Engineer: The target is a helix-turn-helix domain-containing protein from Pseudomonadota.

Target sequence: MSNYQDRLQAEIERVGVTHLSRKLGIARNTLYNWSEKANVPLDKLMAMGEHGLDVTYVITGNHTLPAQYSEQDIAIADSIKKLDPIIRNFIMKGLEL

Starting antibody Fv: VH: QVQLQESGPGLVKPSETLSLTCTVSGFDMTVFNLHWVRQAPGKGLEWLGVIGSWGETNYNTPFTSRLTISVDTSKNQFSLKLSSVTAADTAVYYCARGQFLALDHWGQGTLVTVSS VL: EIVLTQSPDFQSVTPKEKVTITCRASQSVIDDLHWYQQKPDQSPKLLIKHASRLASGIPSRFSGSGSGTDFTLTINSLEAEDAATYYCQQGYGKLSTFGQGTKLEIK

Predicted complex (target, then binder):
């Protein structure tokens, strides 16, 4: 399981240190320091997000969800939410949730 | 305790495929770039290629037609296949983890000899 | 392809002396140049990353400098355990490359 620092480093590397340095107007060494210390200011993290960094992935460990979930998938989730709590708990245990 | 360890046959016949596996532990292999490097006896380091966190590969130019790097995240492994080997492919093969293309952790290396 | 040329190929050095090894890139790699130490029968060990950043656990007698095409690894007071082969590596291009190596021996 990755941690926040590793995910931040991975995304800065994937997007490119030169690219982010140029777009944000900051030194390359600042990006290396943020990666090593995991101390990027929130406004700078969001700015990197505007230039290709997946902020949701860095923060949560989960990639930004694509719009691939169908209306049926959403409807199933909503239906499960409305179930009697005993029945819902049984279903959730069967799904190992 | 980041660890990488190469495994595979130490002897391969000419014209056959060299196949190695690197088993990793102590880190999430899906967020790092994973490299293969080799060193012929008495020679320097030669970078072979990399597989990135999205599955993208880049291979050193002499190897583009013969080299395949792949990953199996369910086994914490990534692999090297080098086809049509000759005696020139005799080397110690290393797997390594990269951050910003700096190779901060290396396997112990495994010698592969190409001989009849 | 970015070619890295190290100098010298070989150097015999007295302990406690300052040692300088150079690496020249055929085109600019900005600061994406890394240095490795390899002792006989061992895996390479990262010493310096991004031209001048000391890797974790590496003694402060090691330092790196340079940018663009010309880079230097310095050992400020050579110790016996520093006898090894040293490699530079560029990470700037899509295809990474290593220098040919510099072997240091103790007199």
């Amino acid at each position: 399981m990755s941690n926040y620092q590793d995910r931040l480093q991975a995304e800065i590397e994937r997007v490119g240190v030169t690219h982010l340095s140029r777009k944000l107007g900051i030194a390359r060494n600042t990006l290396y320091n943020w990666s090593e210390k995991a101390n990027v200011p929130l406004d700078k993290l969001m700015a990197m997000g505007e230039h290709g960094l997946d902020v949701t992935y860095v923060i949560t460990g989960n990639h930004t969800l694509p719009a691939q979930y169908s209306e049926q998938d959403i409807a199933i989730a909503d239906s499960i939410k409305k179930l009697d709590p005993i029945i819902r708990n049984f279903i959730m245990k069967g799904l190992e949730l | 305790q980041v660890q990488l360890q190469e495994s595979g046959p130490g002897l391969v016949k000419p014209s056959e495929t060299l196949s190695l596996t690197c088993t990793v532990s102590g880190f999430d292999m899906t967020v790092f770039n994973l490299h293969w490097v080799r060193q012929a006896p008495g020679k320097g380091l030669e970078w072979l290629g990399v597989i990135g966190s999205w599955g993208e590969t880049n291979y050193n130019t002499p190897f583009t037609s013969r080299l395949t790097i792949s990953v199996d995240t369910s086994k914490n492994q990534f692999s090297l296949k080098l086809s049509s080997v000759t005696a020139a492919d005799t080397a110690v093969y290393y797997c390594a983890r990269g951050q910003f293309l700096a190779l901060d952790h290396w396997g112990q290396g495994t010698l592969v000899t190409v001989s009849s | 392809e970015i070619v890295l040329t190290q100098s010298p190929d070989f150097q015999s050095v007295t302990p406690k002396e300052k040692v300088t090894i150079t690496c020249r890139a055929s085109q600019s790699v900005i600061d994406d140049l890394h240095w490795y130490q390899q002792k006989p029968d061992q895996s390479p060990k990262l010493l310096i990353k991004h031209a001048s950043r000391l890797a974790s656990g590496i003694p402060s007698r090691f330092s790196g400098s340079g940018s663009g095409t010309d880079f230097t690894l310095t050992i400020n007071s050579l110790e016996a355990e520093d006898a090894a082969t040293y490699y530079c590596q560029q990470g700037y291009g899509k295809l990474s490359t290593f220098g040919q190596g510099t072997k240091l021996e103790i007199k």

Analyst: All the structures and binding outcomes here come from computation rather than measurement.

Engineer: Numbering each chain sequentially, with H: for heavy, L: for light and no prefix for the target, what does H:phenylalanine 100 to tyrosine do?

Analyst: Predicted affinity decreases. H:Phe100, in CDR-H3, nestles among the target's Gln9, Ile12, Glu13, Val17, Tyr32 and Ser35. The added hydroxyl may suit this partly hydrophobic site poorly, but the variant cannot be placed reliably.

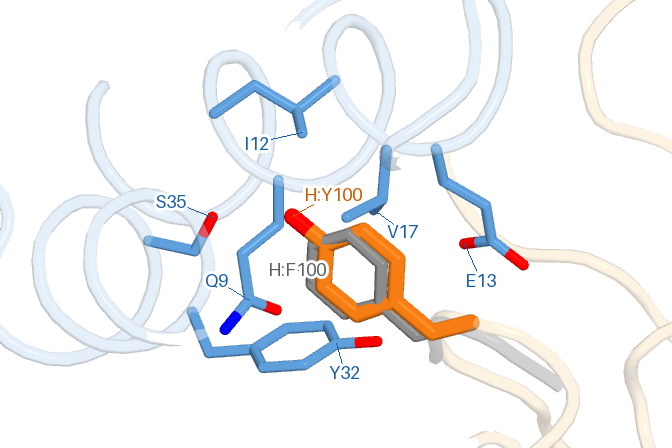
H:phenylalanine 100 to tyrosine is overlaid on the earlier pose, with the old side chain gray, the new one orange and target residues, including Ile12 and Ser35, blue. Throughout, dashed lines are the polar contacts of just the one model drawn; only those that persist from model to model count as bonds in the text.

Engineer: What about H:phenylalanine 100 to threonine with L:arginine 53 to histidine?

Analyst: The pair is predicted to impair binding. L:Arg53, in CDR-L2, hydrogen-bonds to Asn29 and Asn33, rests against Tyr32 and forms a salt bridge with Glu36. Both replacements are smaller and may fall short of their partners, though the pose is uncertain and their effects are inseparable.

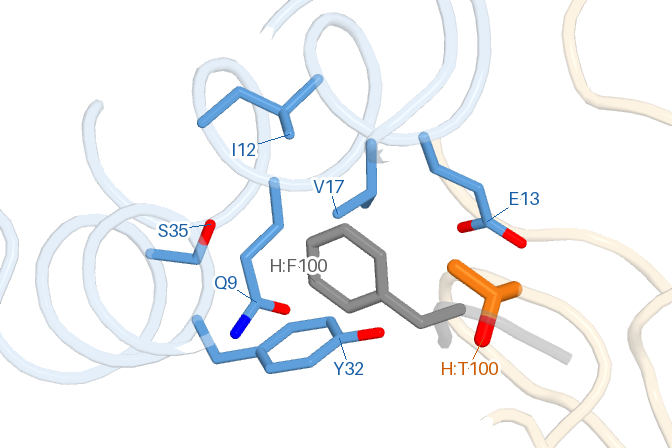
H:phenylalanine 100 to threonine is overlaid on the earlier pose near target Ile12, Val17 and Tyr32.

Engineer: And H:leucine 101 to methionine?

Analyst: It is predicted to improve binding and becomes the running best. This CDR-H3 leucine makes a backbone hydrogen bond to Glu13, which methionine only grazes, while H:Val31 gains contact with Asp6. Flexible methionine may let the loops settle differently, but its own contacts don't explain the gain.

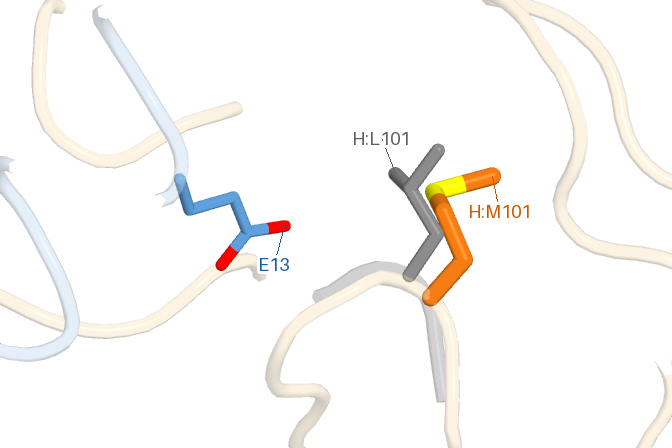
H:leucine 101 to methionine is shown beside target Glu13.

Engineer: How does H:serine 53 to lysine fare?

Analyst: Predicted affinity is about the same, so serine stays. This CDR-H2 position goes from no lasting contact to touching Ala10 and forming a salt bridge with Glu13. The cost of desolvating and ordering lysine may cancel the benefit.

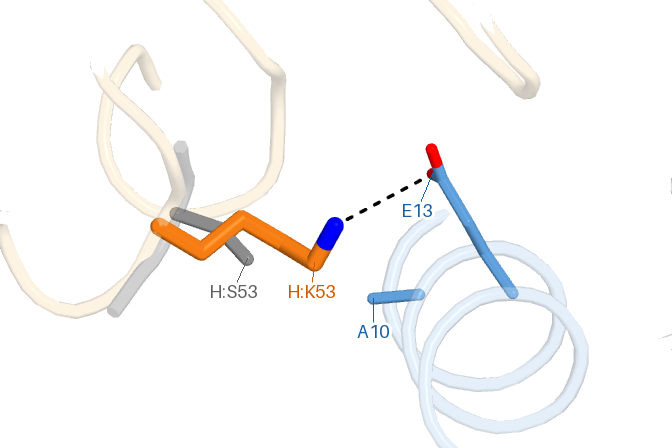
H:serine 53 to lysine appears near target Ala10 and Glu13, with the old binder overlaid on the new pose.

Engineer: What follows from H:glutamine 99 to leucine plus L:histidine 50 to tryptophan?

Analyst: Predicted affinity decreases sharply, and no dependable pose emerges. Leucine cannot reproduce the hydrogen bond from H:Gln99, in CDR-H3, to Gln9. Tryptophan may be too bulky where L:His50, in CDR-L2, meets Tyr32. Either could be responsible.

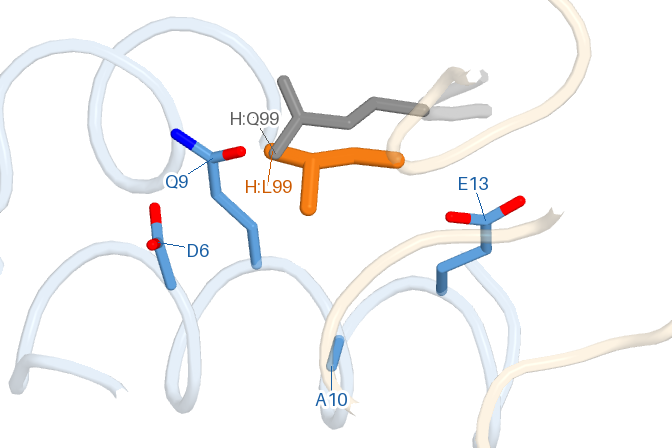
H:glutamine 99 to leucine is overlaid on the earlier pose near target Asp6, Gln9, Ala10 and Glu13.

Engineer: And L:lysine 49 to tyrosine?

Analyst: That is predicted to diminish binding. This framework lysine forms a salt bridge with Glu36. Tyrosine still touches the glutamate and hydrogen-bonds to it, which suggests that the positive charge is what matters.

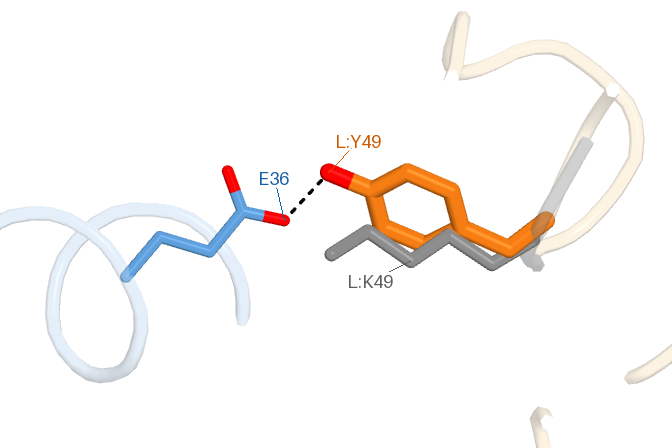
L:lysine 49 to tyrosine is shown with target Glu36.

Engineer: Suppose H:phenylalanine 32 to valine accompanies H:phenylalanine 100 to tyrosine.

Analyst: The variant is predicted to bind worse. In CDR-H1, valine loses phenylalanine's contact with Asp6. H:Tyr100 keeps the ring's contacts, also touches Gln9 and hydrogen-bonds to Ser35. Its earlier result makes it a suspect despite that bond, though valine may contribute.

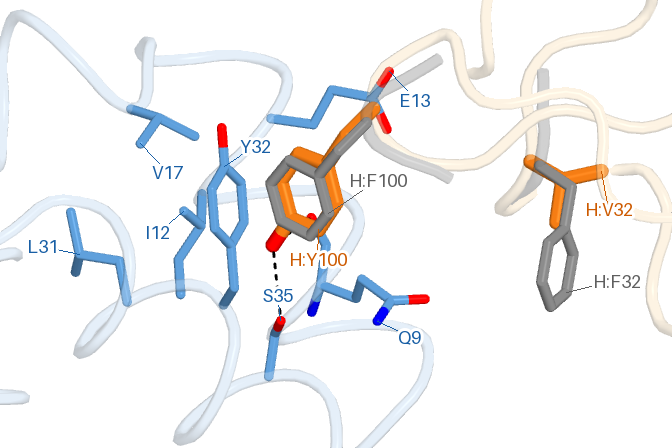
H:phenylalanine 100 to tyrosine and H:phenylalanine 32 to valine appear with target residues including Gln9, Tyr32 and Ser35.

Engineer: What happens with H:asparagine 33 to serine?

Analyst: Predicted affinity increases, and H:Ser33 joins H:Met101 in the running best. The CDR-H1 asparagine hydrogen-bonds to Glu13, whereas the shorter serine hardly reaches it. The contacts leave this gain unexplained.

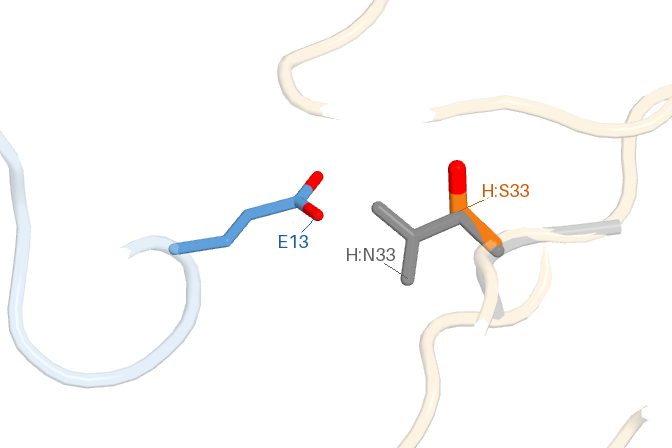
H:asparagine 33 to serine is shown beside target Glu13.

Engineer: And L:isoleucine 30 to leucine?

Analyst: Predicted binding is essentially unchanged, so the running best stands. Both isomers lie against Arg28 from CDR-L1, presumably offering similar nonpolar surfaces.

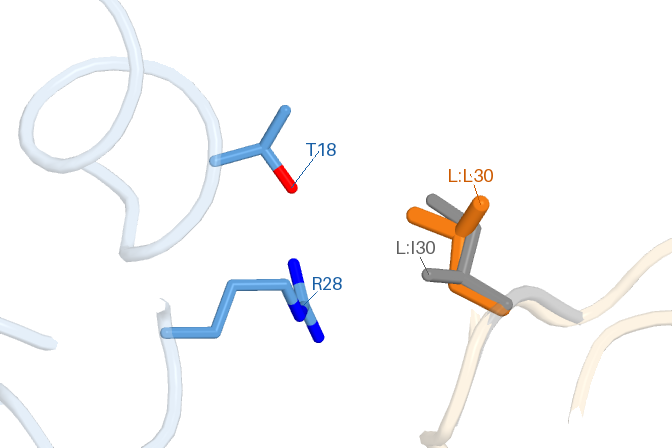
L:isoleucine 30 to leucine appears near target Thr18 and Arg28, with the old binder overlaid on the new pose.

Engineer: What does H:phenylalanine 100 to lysine do?

Analyst: It is predicted to impair binding severely. The pose is unresolved, but replacing an aromatic ring with a charged chain beside Ile12 and Val17 probably sacrifices hydrophobic packing.

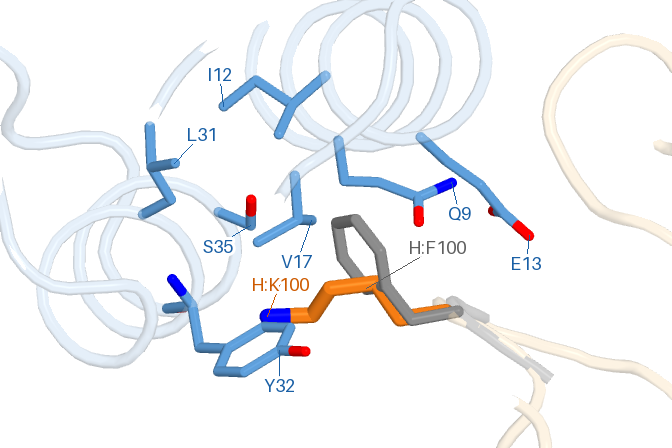
H:phenylalanine 100 to lysine is overlaid on the earlier pose near target Ile12, Val17, Leu31 and Tyr32.

Engineer: How about L:histidine 50 to aspartate?

Analyst: This variant is predicted to bind far worse. In the running best, histidine both leans on Tyr32 and hydrogen-bonds to it. Aspartate yields no trustworthy pose and probably cannot replace the ring's fit against that tyrosine.

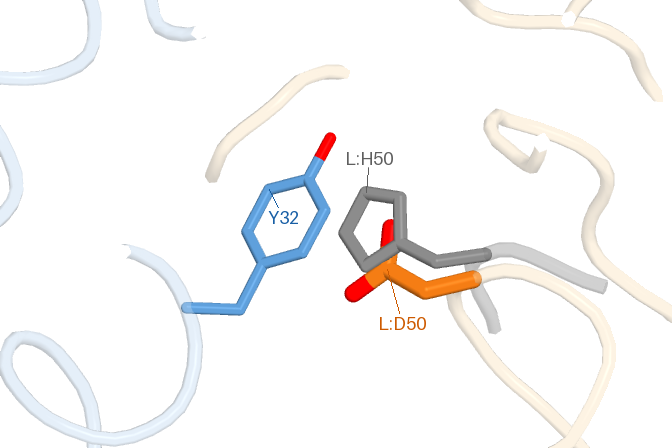
L:histidine 50 to aspartate is shown with target Tyr32.

Engineer: And L:aspartate 32 to tryptophan with L:arginine 53 to methionine?

Analyst: Predicted affinity decreases greatly, with no reliable placement. L:Asp32, in CDR-L1, forms a salt bridge with Arg28 and hydrogen-bonds to Tyr32, while L:Arg53 engages Asn29, Asn33 and Glu36. Two hydrophobic replacements probably dismantle this polar network, but neither can be blamed alone.

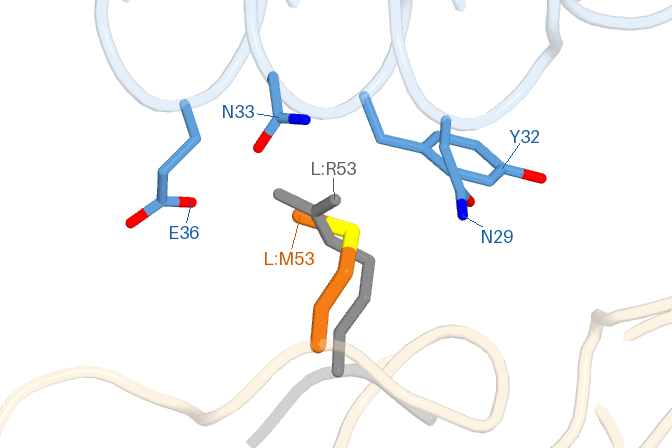
L:arginine 53 to methionine appears with target Asn29, Tyr32, Asn33 and Glu36.

Engineer: What comes of H:glycine 52 to arginine with L:isoleucine 30 to leucine?

Analyst: The pair is predicted to boost binding, and both enter the running best. Where glycine has no stable contact, H:Arg52 reaches from CDR-H2 to form a salt bridge with Glu13, which H:Trp54 now also touches. L:Leu30 keeps the Arg28 contact and is neutral alone, so arginine probably supplies the gain.

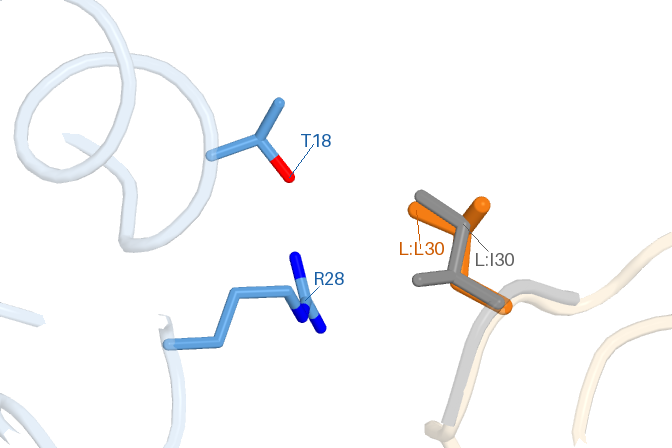
L:isoleucine 30 to leucine is shown near target Thr18 and Arg28.

Engineer: What about H:phenylalanine 32 to arginine?

Analyst: Predicted affinity holds roughly level, and phenylalanine stays. Arginine gives up the Asp6 contact and only brushes Gln9. Elsewhere, L:Asp31 gains a hydrogen bond to Tyr32 and H:Phe100 loses contact with Gln9, changes that may offset each other.

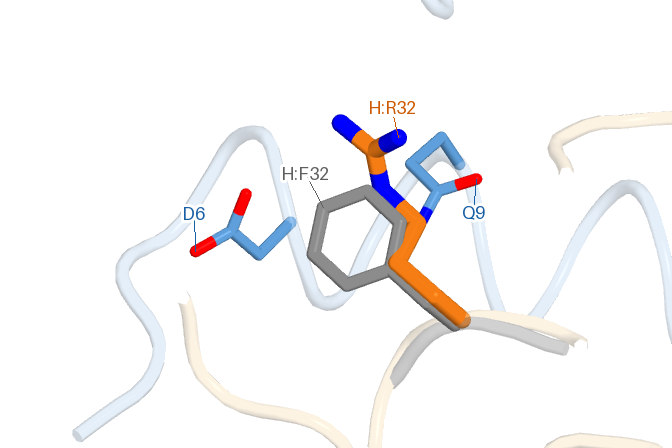
H:phenylalanine 32 to arginine appears beside target Asp6 and Gln9.

Engineer: And H:aspartate 28 to tryptophan with L:aspartate 32 to tryptophan?

Analyst: This step is predicted to diminish binding substantially. In CDR-H1, H:Trp28 still touches Met1 and Ser2, with the hydrogen bond shifting from Ser2's backbone to Met1's. L:Trp32 trades the Arg28 salt bridge and Tyr32 hydrogen bond for contact with Val17, and H:Phe100 loses Tyr32. The light-chain substitution looks more disruptive, but no variant isolates it.

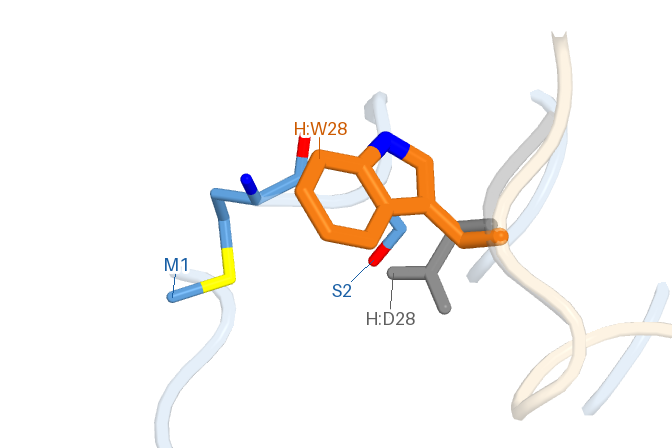
H:aspartate 28 to tryptophan is shown with target Met1 and Ser2.

Engineer: How does H:phenylalanine 32 to histidine compare?

Analyst: It is predicted to bind about equally well and is not kept. The smaller ring scarcely meets Asp6, suggesting that phenylalanine's contact there contributes little.

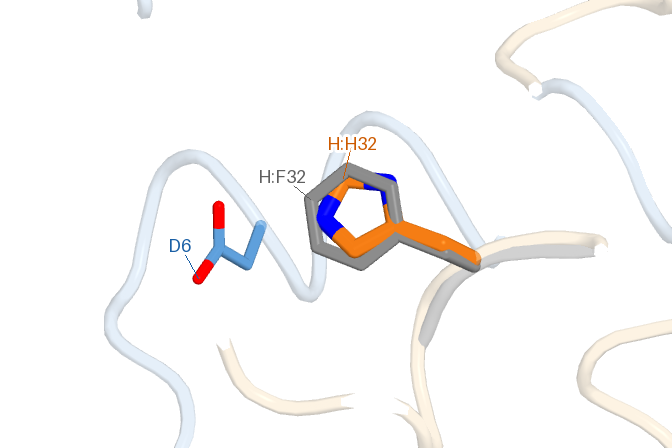
H:phenylalanine 32 to histidine appears beside target Asp6.

Engineer: And H:glutamine 99 to arginine?

Analyst: Predicted affinity barely moves, so glutamine remains. Arginine preserves the packing and hydrogen bond with Gln9 and adds a salt bridge to Asp6, which may only repay the cost of desolvating the charges.

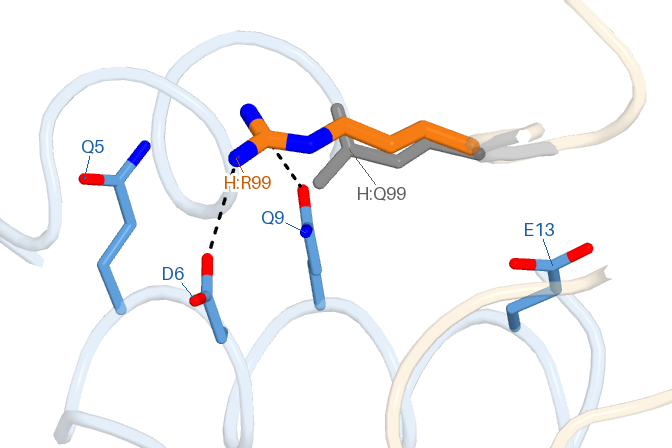
H:glutamine 99 to arginine is shown with target Gln5, Asp6, Gln9 and Glu13.

Engineer: Which design ranks highest overall?

Analyst: The one carrying H:Ser33, H:Arg52, H:Met101 and L:Leu30. It is predicted to bind far better than the start, with a confidently modelled interface.

Its sequence: VH: QVQLQESGPGLVKPSETLSLTCTVSGFDMTVFSLHWVRQAPGKGLEWLGVIRSWGETNYNTPFTSRLTISVDTSKNQFSLKLSSVTAADTAVYYCARGQFMALDHWGQGTLVTVSS VL: EIVLTQSPDFQSVTPKEKVTITCRASQSVLDDLHWYQQKPDQSPKLLIKHASRLASGIPSRFSGSGSGTDFTLTINSLEAEDAATYYCQQGYGKLSTFGQGTKLEIK

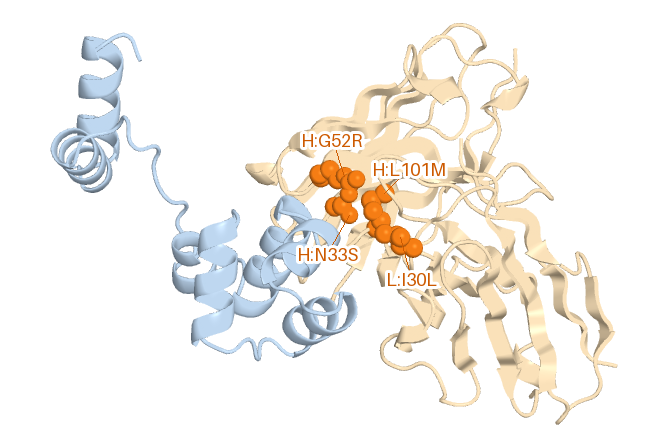
The whole final complex shows the target in pale blue, the binder in pale orange and side chains that differ from the start as orange spheres.

Engineer: What does this target want from a binder?

Analyst: The predictions favor phenylalanine at H:100, against Ile12, Val17 and Tyr32, surrounded by complementary charges: L:Asp31 and L:Asp32 for Arg28, L:Lys49 and L:Arg53 for Glu36, and H:Arg52 for Glu13. They also favor L:His50 against Tyr32, small serine at H:33, flexible methionine at H:101 and probably a hydrogen-bonding side chain at H:99. H:32 tolerates histidine or arginine, and L:30 takes leucine or isoleucine.

They argue against polar or charged replacements at H:100, aspartate at L:50 and losing the charge at L:49. Hydrophobic replacements at L:32 and L:53 also look unfavorable, though that evidence comes only from paired substitutions. An extra salt bridge is no guarantee, since those from H:53 and H:99 leave predicted affinity about the same.